# Designing a nanobody against a Burkholderiales DNA-binding protein

The target is a DNA-binding protein from Burkholderiales, or possibly one domain of it: MPNTTAHPALPVAKYLLERYGPLMHGRELWSTLGYVSAQAFRSAVRKGTVPIGTFTIESRRGRFAKTLDVAAWLSSLDSSDEATGSMEPVLEKTMPP

The starting nanobody, numbered sequentially along its chain, is: QVQLQESGGGLVQAGGSLRLSCAASGITLSSFILAWYRQTPGKQRERIAIILPPGGRIYVDSVKGRFTISRDDAKNTMYLQMNSLIPEDTAVYYCNLFMTTEDGPLTFWGRGTQVTVSS

The predicted pose of the binder on its target:
Amino acid sequence: MPNTTAHPALPVAKYLLERYGPLMHGRELWSTLGYVSAQAFRSAVRKGTVPIGTFTIESRRGRFAKTLDVAAWLSSLDSSDEATGSMEPVLEKTMPP
Amino acid sequence: QVQLQESGGGLVQAGGSLRLSCAASGITLSSFILAWYRQTPGKQRERIAIILPPGGRIYVDSVKGRFTISRDDAKNTMYLQMNSLIPEDTAVYYCNLFMTTEDGPLTFWGRGTQVTVSS
Repeated sequence: MPNTTAHPALPVAKYLLERYGPLMHGRELWSTLGYVSAQAFRSAVRKGTVPIGTFTIESRRGRFAKTLDVAAWLSSLDSSDEATGSMEPVLEKTMPP
Repeated sequence: QVQLQESGGGLVQAGGSLRLSCAASGITLSSFILAWYRQTPGKQRERIAIILPPGGRIYVDSVKGRFTISRDDAKNTMYLQMNSLIPEDTAVYYCNLFMTTEDGPLTFWGRGTQVTVSS
């Protein structure tokens, strides 16, 4: 019998690796992390609140992250910490006007 | 105020189709990660489809090829087209919006719509 009782997890890692390769940067990075703009992402970097590790690379512009780290983070956002069906929202509030 | 209104659920025969809608007001969908979840009684809630803001659409294997997530920014509405339905698709379906602010995640949920697939 298979050892993986694959709870229905989205295949995020496969999708991101096929599309972007092992590193992500730029608009695809911050938008896939859920930031609304480059400015919001830069503010999060400055405040230390980006949910994954980011880094720079010699002779390359911009900030990078490992694609598998983005994928793991996106996978952690489903409604269950251990896939047992916790339905607690992370945050509920009215958007500012 | 933010409101999410799901519609399009109901009773359908196996093999049939439904289109779920999630109309948003008080916010604009275009900046969010968009998702559909479903839950059956006594079981954990399952994220079955997402749209990432760059445009990627990702599905769990059990619905891939049968369901299509989409959005219409002009109507500020997202959809789940559900084809070739089977009794195992019976569940309450929820729309979900997610974004990351510099101070943490921000999430909104719909109230849910029942889909029942009869054999």

All structures and effects on binding here are computed predictions, untested by experiment.

1. Problem: Binder I33 in CDR1 rests against target G34, and binder L52 in CDR2 against target L74. Is the I33L+L52Y variant predicted to bind less or more avidly than the starting design? Solution: Far less avidly. No reliable binding pose emerges, so there are no new contacts to interpret. The larger tyrosine or the differently branched leucine may fit poorly. The starting sequence remains the working design.

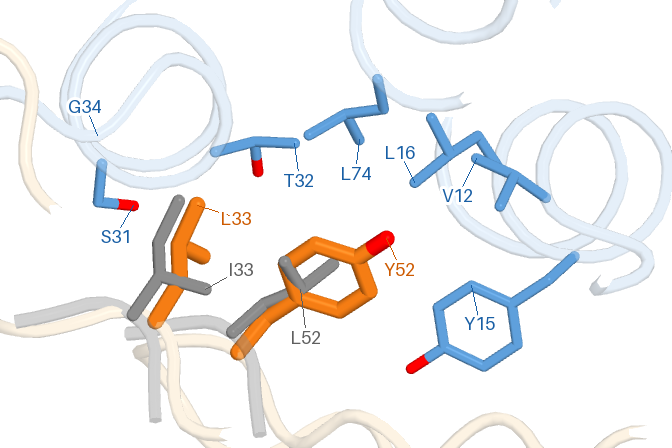
I33L+L52Y near target G34 and L74, with old side chains gray, new ones orange and target residues blue. Here and below, any dashes link polar atoms that lie close in one sampled model; the discussion ignores those that don't recur across predictions.

2. Problem: Binder T107 in CDR3 only grazes target V90 and E92. Your budget covers only variants predicted to improve binding. Does T107D qualify? Solution: It qualifies; predicted binding goes up, and T107D enters the working design. The aspartate has no lasting target contact to explain this. The benefit may come from a shifted pose, in which binder I33 reaches target W73 and binder framework residues Y37 and R45 hydrogen-bond to the backbone of target S79.

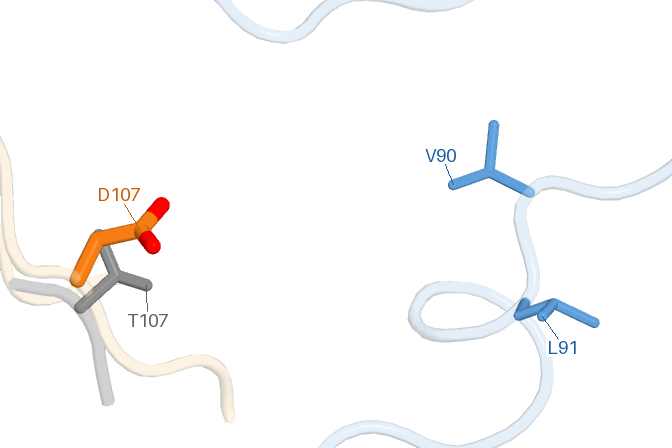
T107D with target V90 and L91.

3. Problem: Binder G56 in CDR2 brushes target Y15. Binder T100 in CDR3 hydrogen-bonds to the backbone of target L33 and G34 and lies against G34 and Y35. Evaluate G56D+T100L: better binder, worse binder, or equivalent? Solution: A far worse binder, by prediction, so neither change stays. D56 gains hydrogen bonds to target Y15 and Y20 and a salt bridge to R19, while L100 reaches target P51 and W73. The pose shifts, however, and binder Y37 lets go of target S79. The attractive new contacts do not explain the decline.

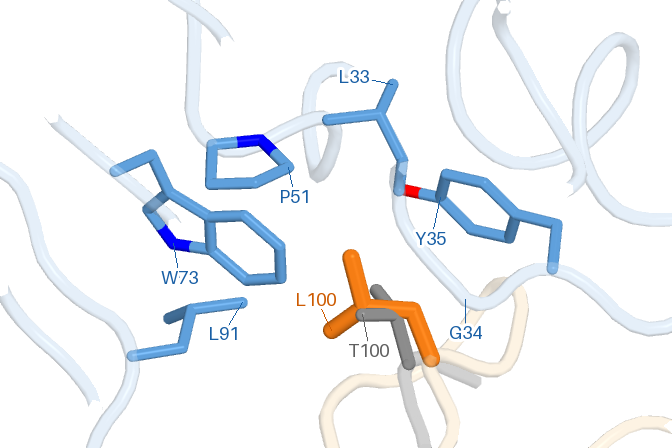
T100L among target L33, G34, Y35, P51 and W73.

4. Problem: Binder P54 in CDR2 touches target S31, binder T100 lies along target L33 to Y35, and binder L106 in CDR3 has no stable partner. Judge P54L+T100F+L106H: does predicted binding drop? Solution: No, it climbs, and all three changes join the working design. In a shifted pose, L54 meets target E28 and H106 skims target L91 and E92. F100 nestles among target L33, G34, Y35, P51 and W73, with backbone hydrogen bonds to G34 and V36. An aromatic ring plausibly suits this largely nonpolar patch, though its contribution is not isolated.

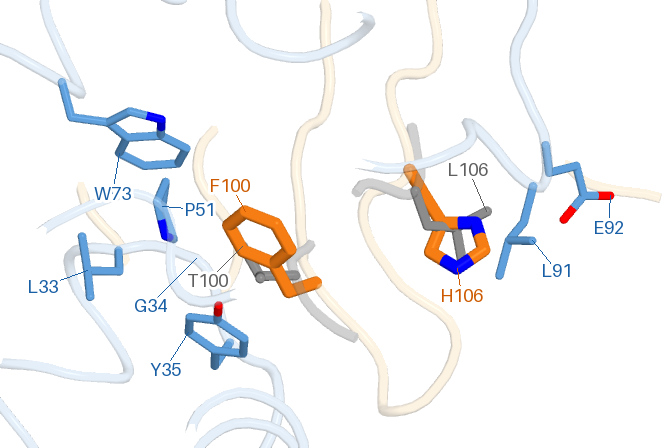
T100F+L106H with target Y35, P51, W73, L91 and E92.

5. Problem: Binder I58 in CDR2 covers target L10, P11, V12 and Y15. In CDR3, binder M99 touches target V36, and binder F100 fills the patch around target W73. Would I58F+M99F+F100M be expected to bind any differently from the working design? Solution: No, essentially no differently, and it is set aside. F58 loses target L10, F99 hardly reaches target V36, and M100 keeps target G34, Y35, P51 and W73. Flexible methionine may stand in for the ring, or contacts gained as the pose shifts may offset the losses.

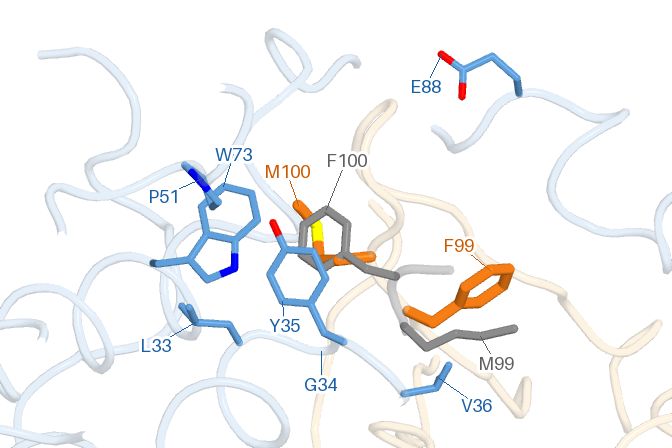
M99F+F100M with target Y35, V36, P51 and W73.

6. Problem: In CDR3, binder F98 sits against target W73 and L77, and binder D103 against target L91. Determine whether predicted binding rises after F98W+D103N. Solution: No, it falls steeply, and the working design stands. W98 touches target L77 and hydrogen-bonds to its backbone but loses W73, while N103 has no consistent contact. The pose moves, perhaps because tryptophan is too bulky for this spot on the target helix, although D103N could also be responsible.

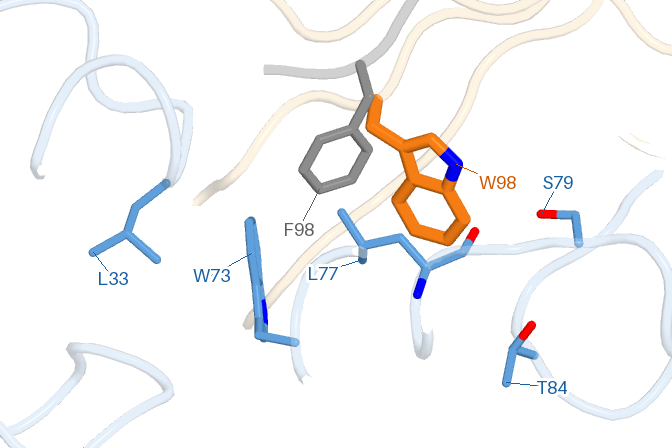
F98W beside target W73, L77 and S79.

7. Problem: Binder F32 in CDR1, L54 and D103 contact target V36, E28 and L91, respectively. Can you tell whether F32M+L54K+D103P binds less or more avidly than the working design? Solution: Far less avidly, the prediction says, and it is discarded. Lysine near target E28 might look like a ready salt bridge, but no dependable pose is found. Proline could distort CDR3 by restricting its backbone, though there are no contacts from which to assign a cause.

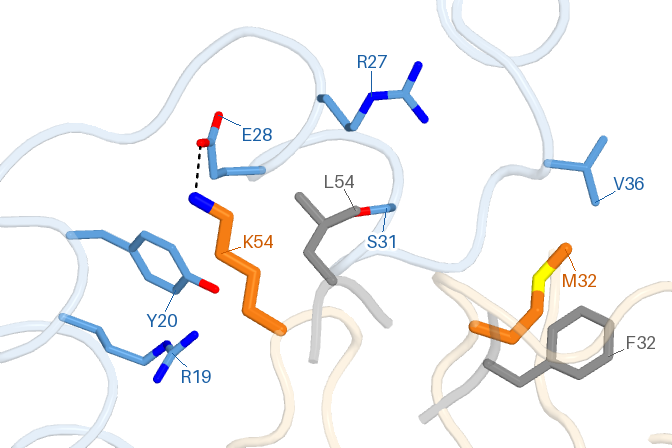
F32M+L54K with target R27, E28 and V36.

8. Problem: Binder Y59 in CDR2 lightly touches target L10 and P11, as binder D107 does target E92, K93 and T94. If only a predicted gain earns a place in the budget, does Y59E+D107N qualify? Solution: It doesn't; predicted binding is flat, and the working design is unchanged. E59 grazes target P11 and N107 grazes target D81. Both remain peripheral, which may be why altering their charges matters little overall.

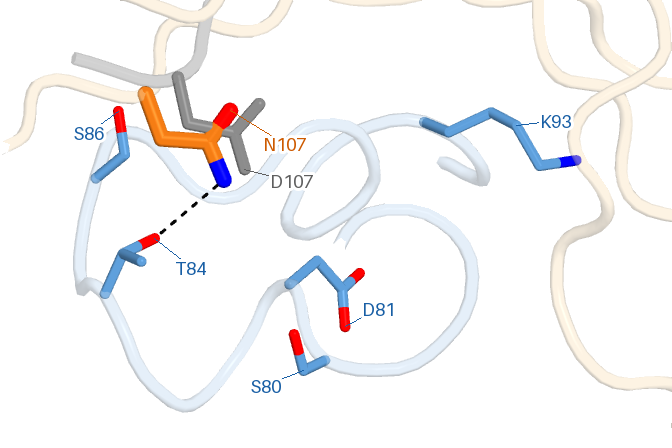
D107N near target S80, D81 and K93.

9. Problem: Binder P53 in CDR2 leans on target S31. Is P53L predicted to make a better binder, a worse one, or an equivalent? Solution: A worse binder, so proline stays. L53 touches both target S31 and G34, but the pose shifts, separating binder F100's packing contact from target G34 and binder F32 from target V36. Since this change stands alone, it suggests that the compact, rigid proline helps seat the surrounding loops.

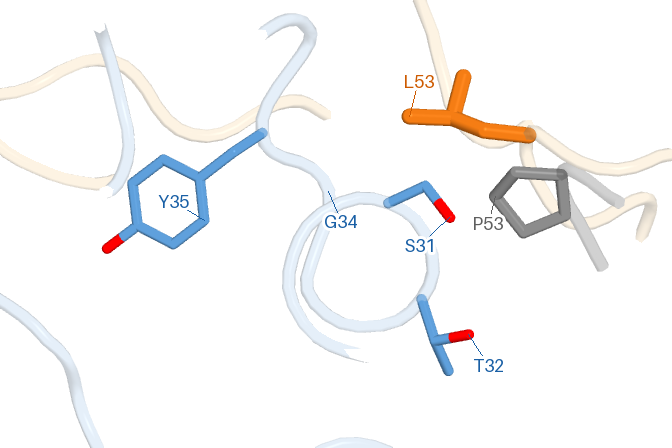
P53L beside target S31, T32, G34 and Y35.

10. Problem: Binder G56 skims target Y15, and binder I58 spans target L10, P11, V12 and Y15. Binder E102 in CDR3 touches target Q39 and A40, and its backbone hydrogen-bonds to target K47. Judge G56A+I58V+E102Q: does modelled binding drop? Solution: Yes, it drops sharply, and nothing is kept. A56 meets target Y15, Q102 retains the glutamate's contacts, and V58 loses target V12 and Y15. Valine's shorter reach is a plausible cause, but losing glycine's flexibility or glutamate's charge may also count.

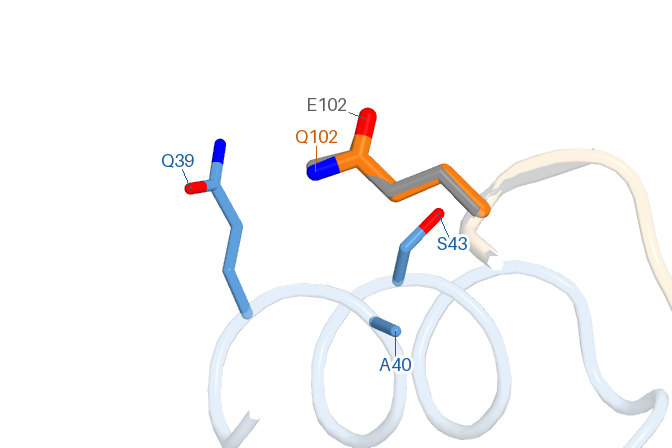
E102Q with target Q39, A40 and S43.

11. Problem: Binder F32 rests on target V36, while binder R57 in CDR2 has no regular target contact. Would F32S+R57E be predicted to bind any differently from the working design? Solution: Yes, more strongly, and both changes are carried forward. Neither new residue steadily touches the target, so the effect appears indirect. Binder S31 takes over at target V36, and binder Y37 regains its packing and hydrogen bond with target S79. Removing the ring may let CDR1 settle, though the charge reversal could contribute too.

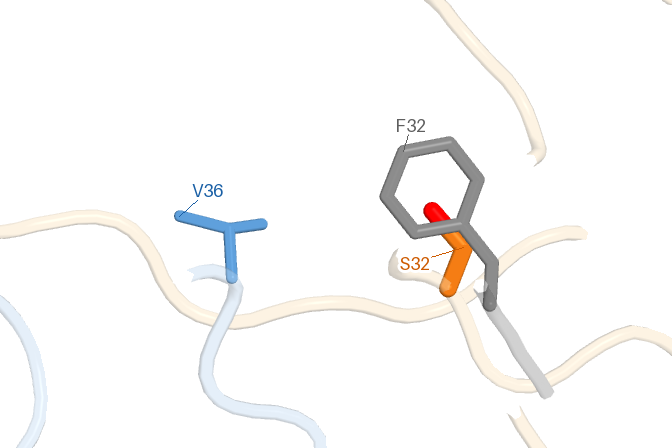
F32S near target V36.

12. Problem: Binder I33 contacts target G34 and L74, binder I50 in CDR2 contacts target L10, and binder Y59 brushes target L10 and P11. Determine whether computed binding rises after I33M+I50M+Y59Q. Solution: No, it falls, and the variant is dropped. M50 and Q59 keep the same partners, but M33 loses target G34. Binder Y37 and R45 also lose their hydrogen bonds to target S79. The stiffer, branched isoleucines may hold this face in place better than methionines do.

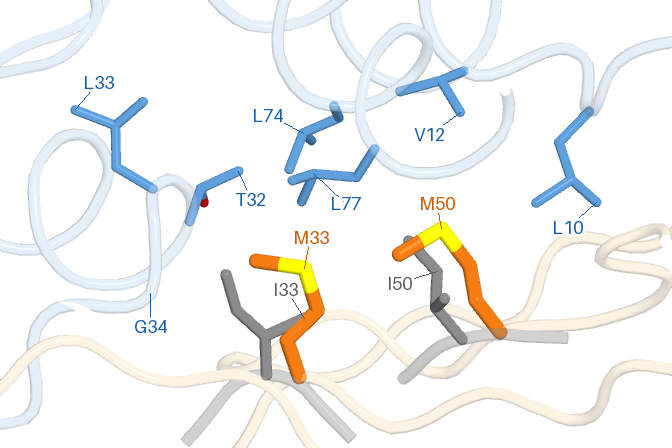
I33M+I50M with target L10, G34 and L74.

13. Problem: Binder G56 just reaches target Y15, binder F100 occupies the patch of target Y35, P51 and W73, and binder E102 now contacts target A40, S43 and K47. Would you expect G56D+F100R+E102D to bind less or more avidly? Solution: About equally avidly, by prediction, so the working design stays. D56 again bonds to target Y15, R19 and Y20. R100 keeps the backbone hydrogen bonds and forms a salt bridge with target E88 but loses W73, and D102 keeps only its backbone bond to target K47. The polar gains may just balance the lost packing and the cost of shedding water.

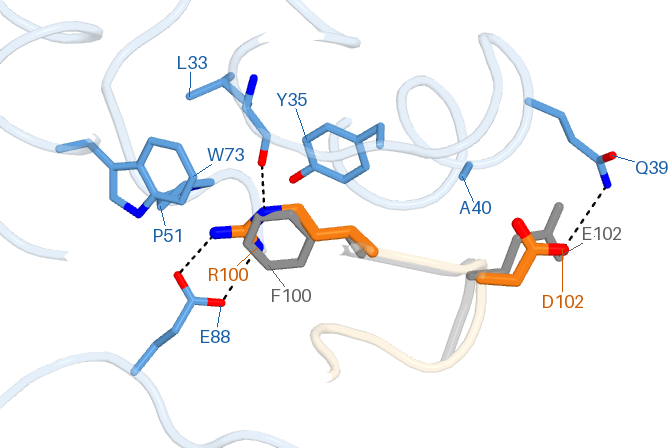
F100R+E102D with target Y35, A40, P51, W73 and E88.

14. Problem: Binder S31 in CDR1 touches target V36, and binder I58 lies across target L10, P11, V12 and Y15. With funds only for predicted improvements, does S31T+I58Q qualify? Solution: It doesn't; predicted binding is level, and neither change is adopted. T31 keeps target V36, while Q58 gives up target L10 but holds P11, V12 and Y15, just as phenylalanine does in variant 5. Reaching the target helix may matter more at this position than being strictly nonpolar.

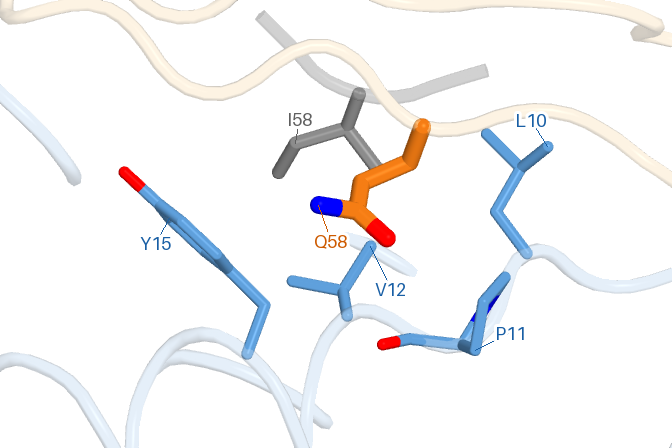
I58Q with target L10, P11, V12 and Y15.

15. Problem: Binder S32 has no lasting contact, binder L54 lies on target R27 and E28, and binder F100 meets target L33, G34, Y35, P51 and W73. Evaluate S32F+L54P+F100T, which restores three starting residues: better, worse, or equivalent? Solution: A much worse predicted binder, and it is rejected. F32 returns to target V36, and P54 touches target E28 and S31. T100 preserves both backbone hydrogen bonds but packs only against target Y35. This supports the value of a large side chain there, without separating it from the other reversions.

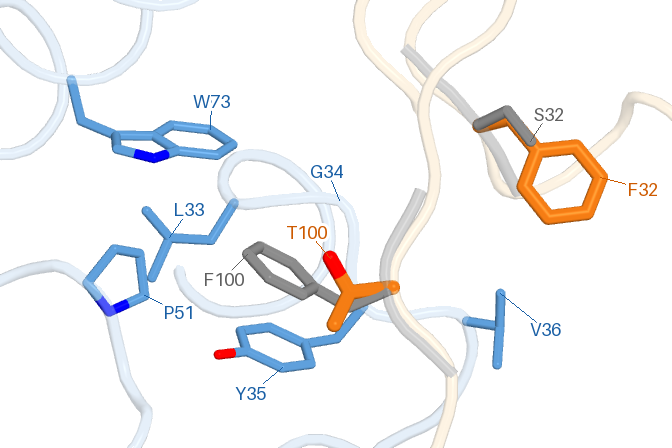
S32F+F100T with target Y35, V36, P51 and W73.

16. Problem: Binder S31 sits against target V36. Judge S31G: does predicted binding drop? Solution: No, it holds steady, and the working design keeps serine. G31 only grazes target G34, Y35 and V36, which suggests that the serine's small contact adds little.

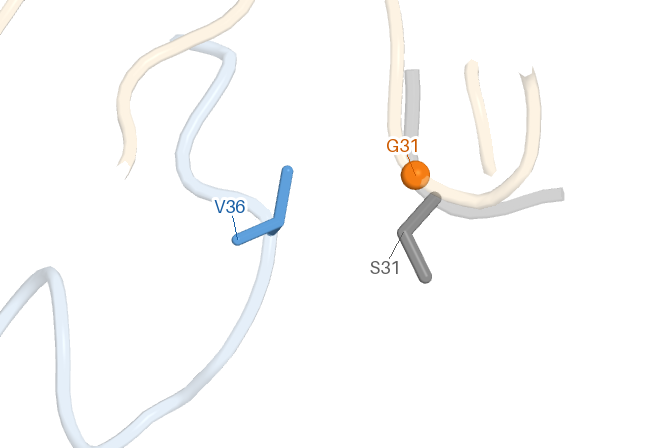
S31G near target V36.

The best design overall is variant 11, which carries F32S+P54L+R57E+T100F+L106H+T107D. It is predicted to bind far better than the starting nanobody, with a confidently modelled interface.

Its sequence is: QVQLQESGGGLVQAGGSLRLSCAASGITLSSSILAWYRQTPGKQRERIAIILPLGGEIYVDSVKGRFTISRDDAKNTMYLQMNSLIPEDTAVYYCNLFMFTEDGPHDFWGRGTQVTVSS

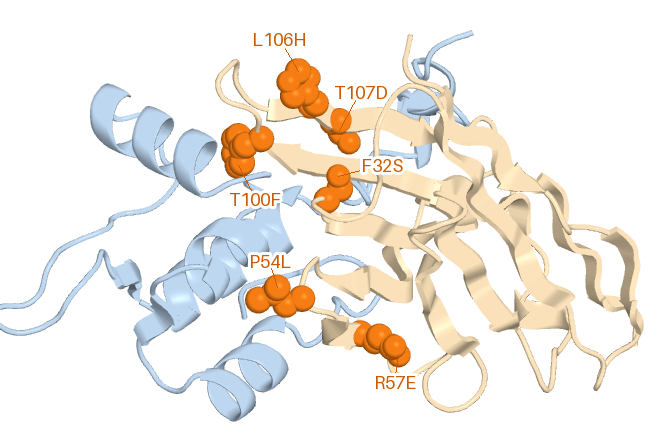
The whole final complex, with the target pale blue, the binder pale orange and side chains that differ from the start as orange spheres.

Against this target, the predictions favor a large side chain at binder position 100, lying against target Y35 and P51 while its backbone pairs with target G34. Phenylalanine, which also reaches target W73, appears in the best design, and methionine and arginine appear in equivalent variants. Reach alone is no guarantee, since the leucine variant touches the same patch and fares far worse.

The favored nonpolar surface continues with binder F98 on target W73 and L77, binder I33 and L52 on target L74, and binder I50 on target L10. Binder position 58 seems to need enough length to reach target V12 and Y15, as isoleucine, phenylalanine and glutamine do. Proline is preferred over leucine at binder position 53, beside L54 on target R27 and E28. The framework takes part too, with binder Y37, R45 and R47 hydrogen-bonding to the target stretch from L74 to S80. At the edge, aspartate is favored over threonine at binder position 107, and binder position 31 tolerates serine, threonine or glycine.

The predictions argue against P53L and, less certainly because they come with other changes, against tryptophan at binder position 98, valine at 58, threonine or leucine at 100, proline at 103, and the replacements tried at 33, 50 and 52. Extra hydrogen bonds and salt bridges do not reliably improve predicted binding, so weigh each against the packing it displaces.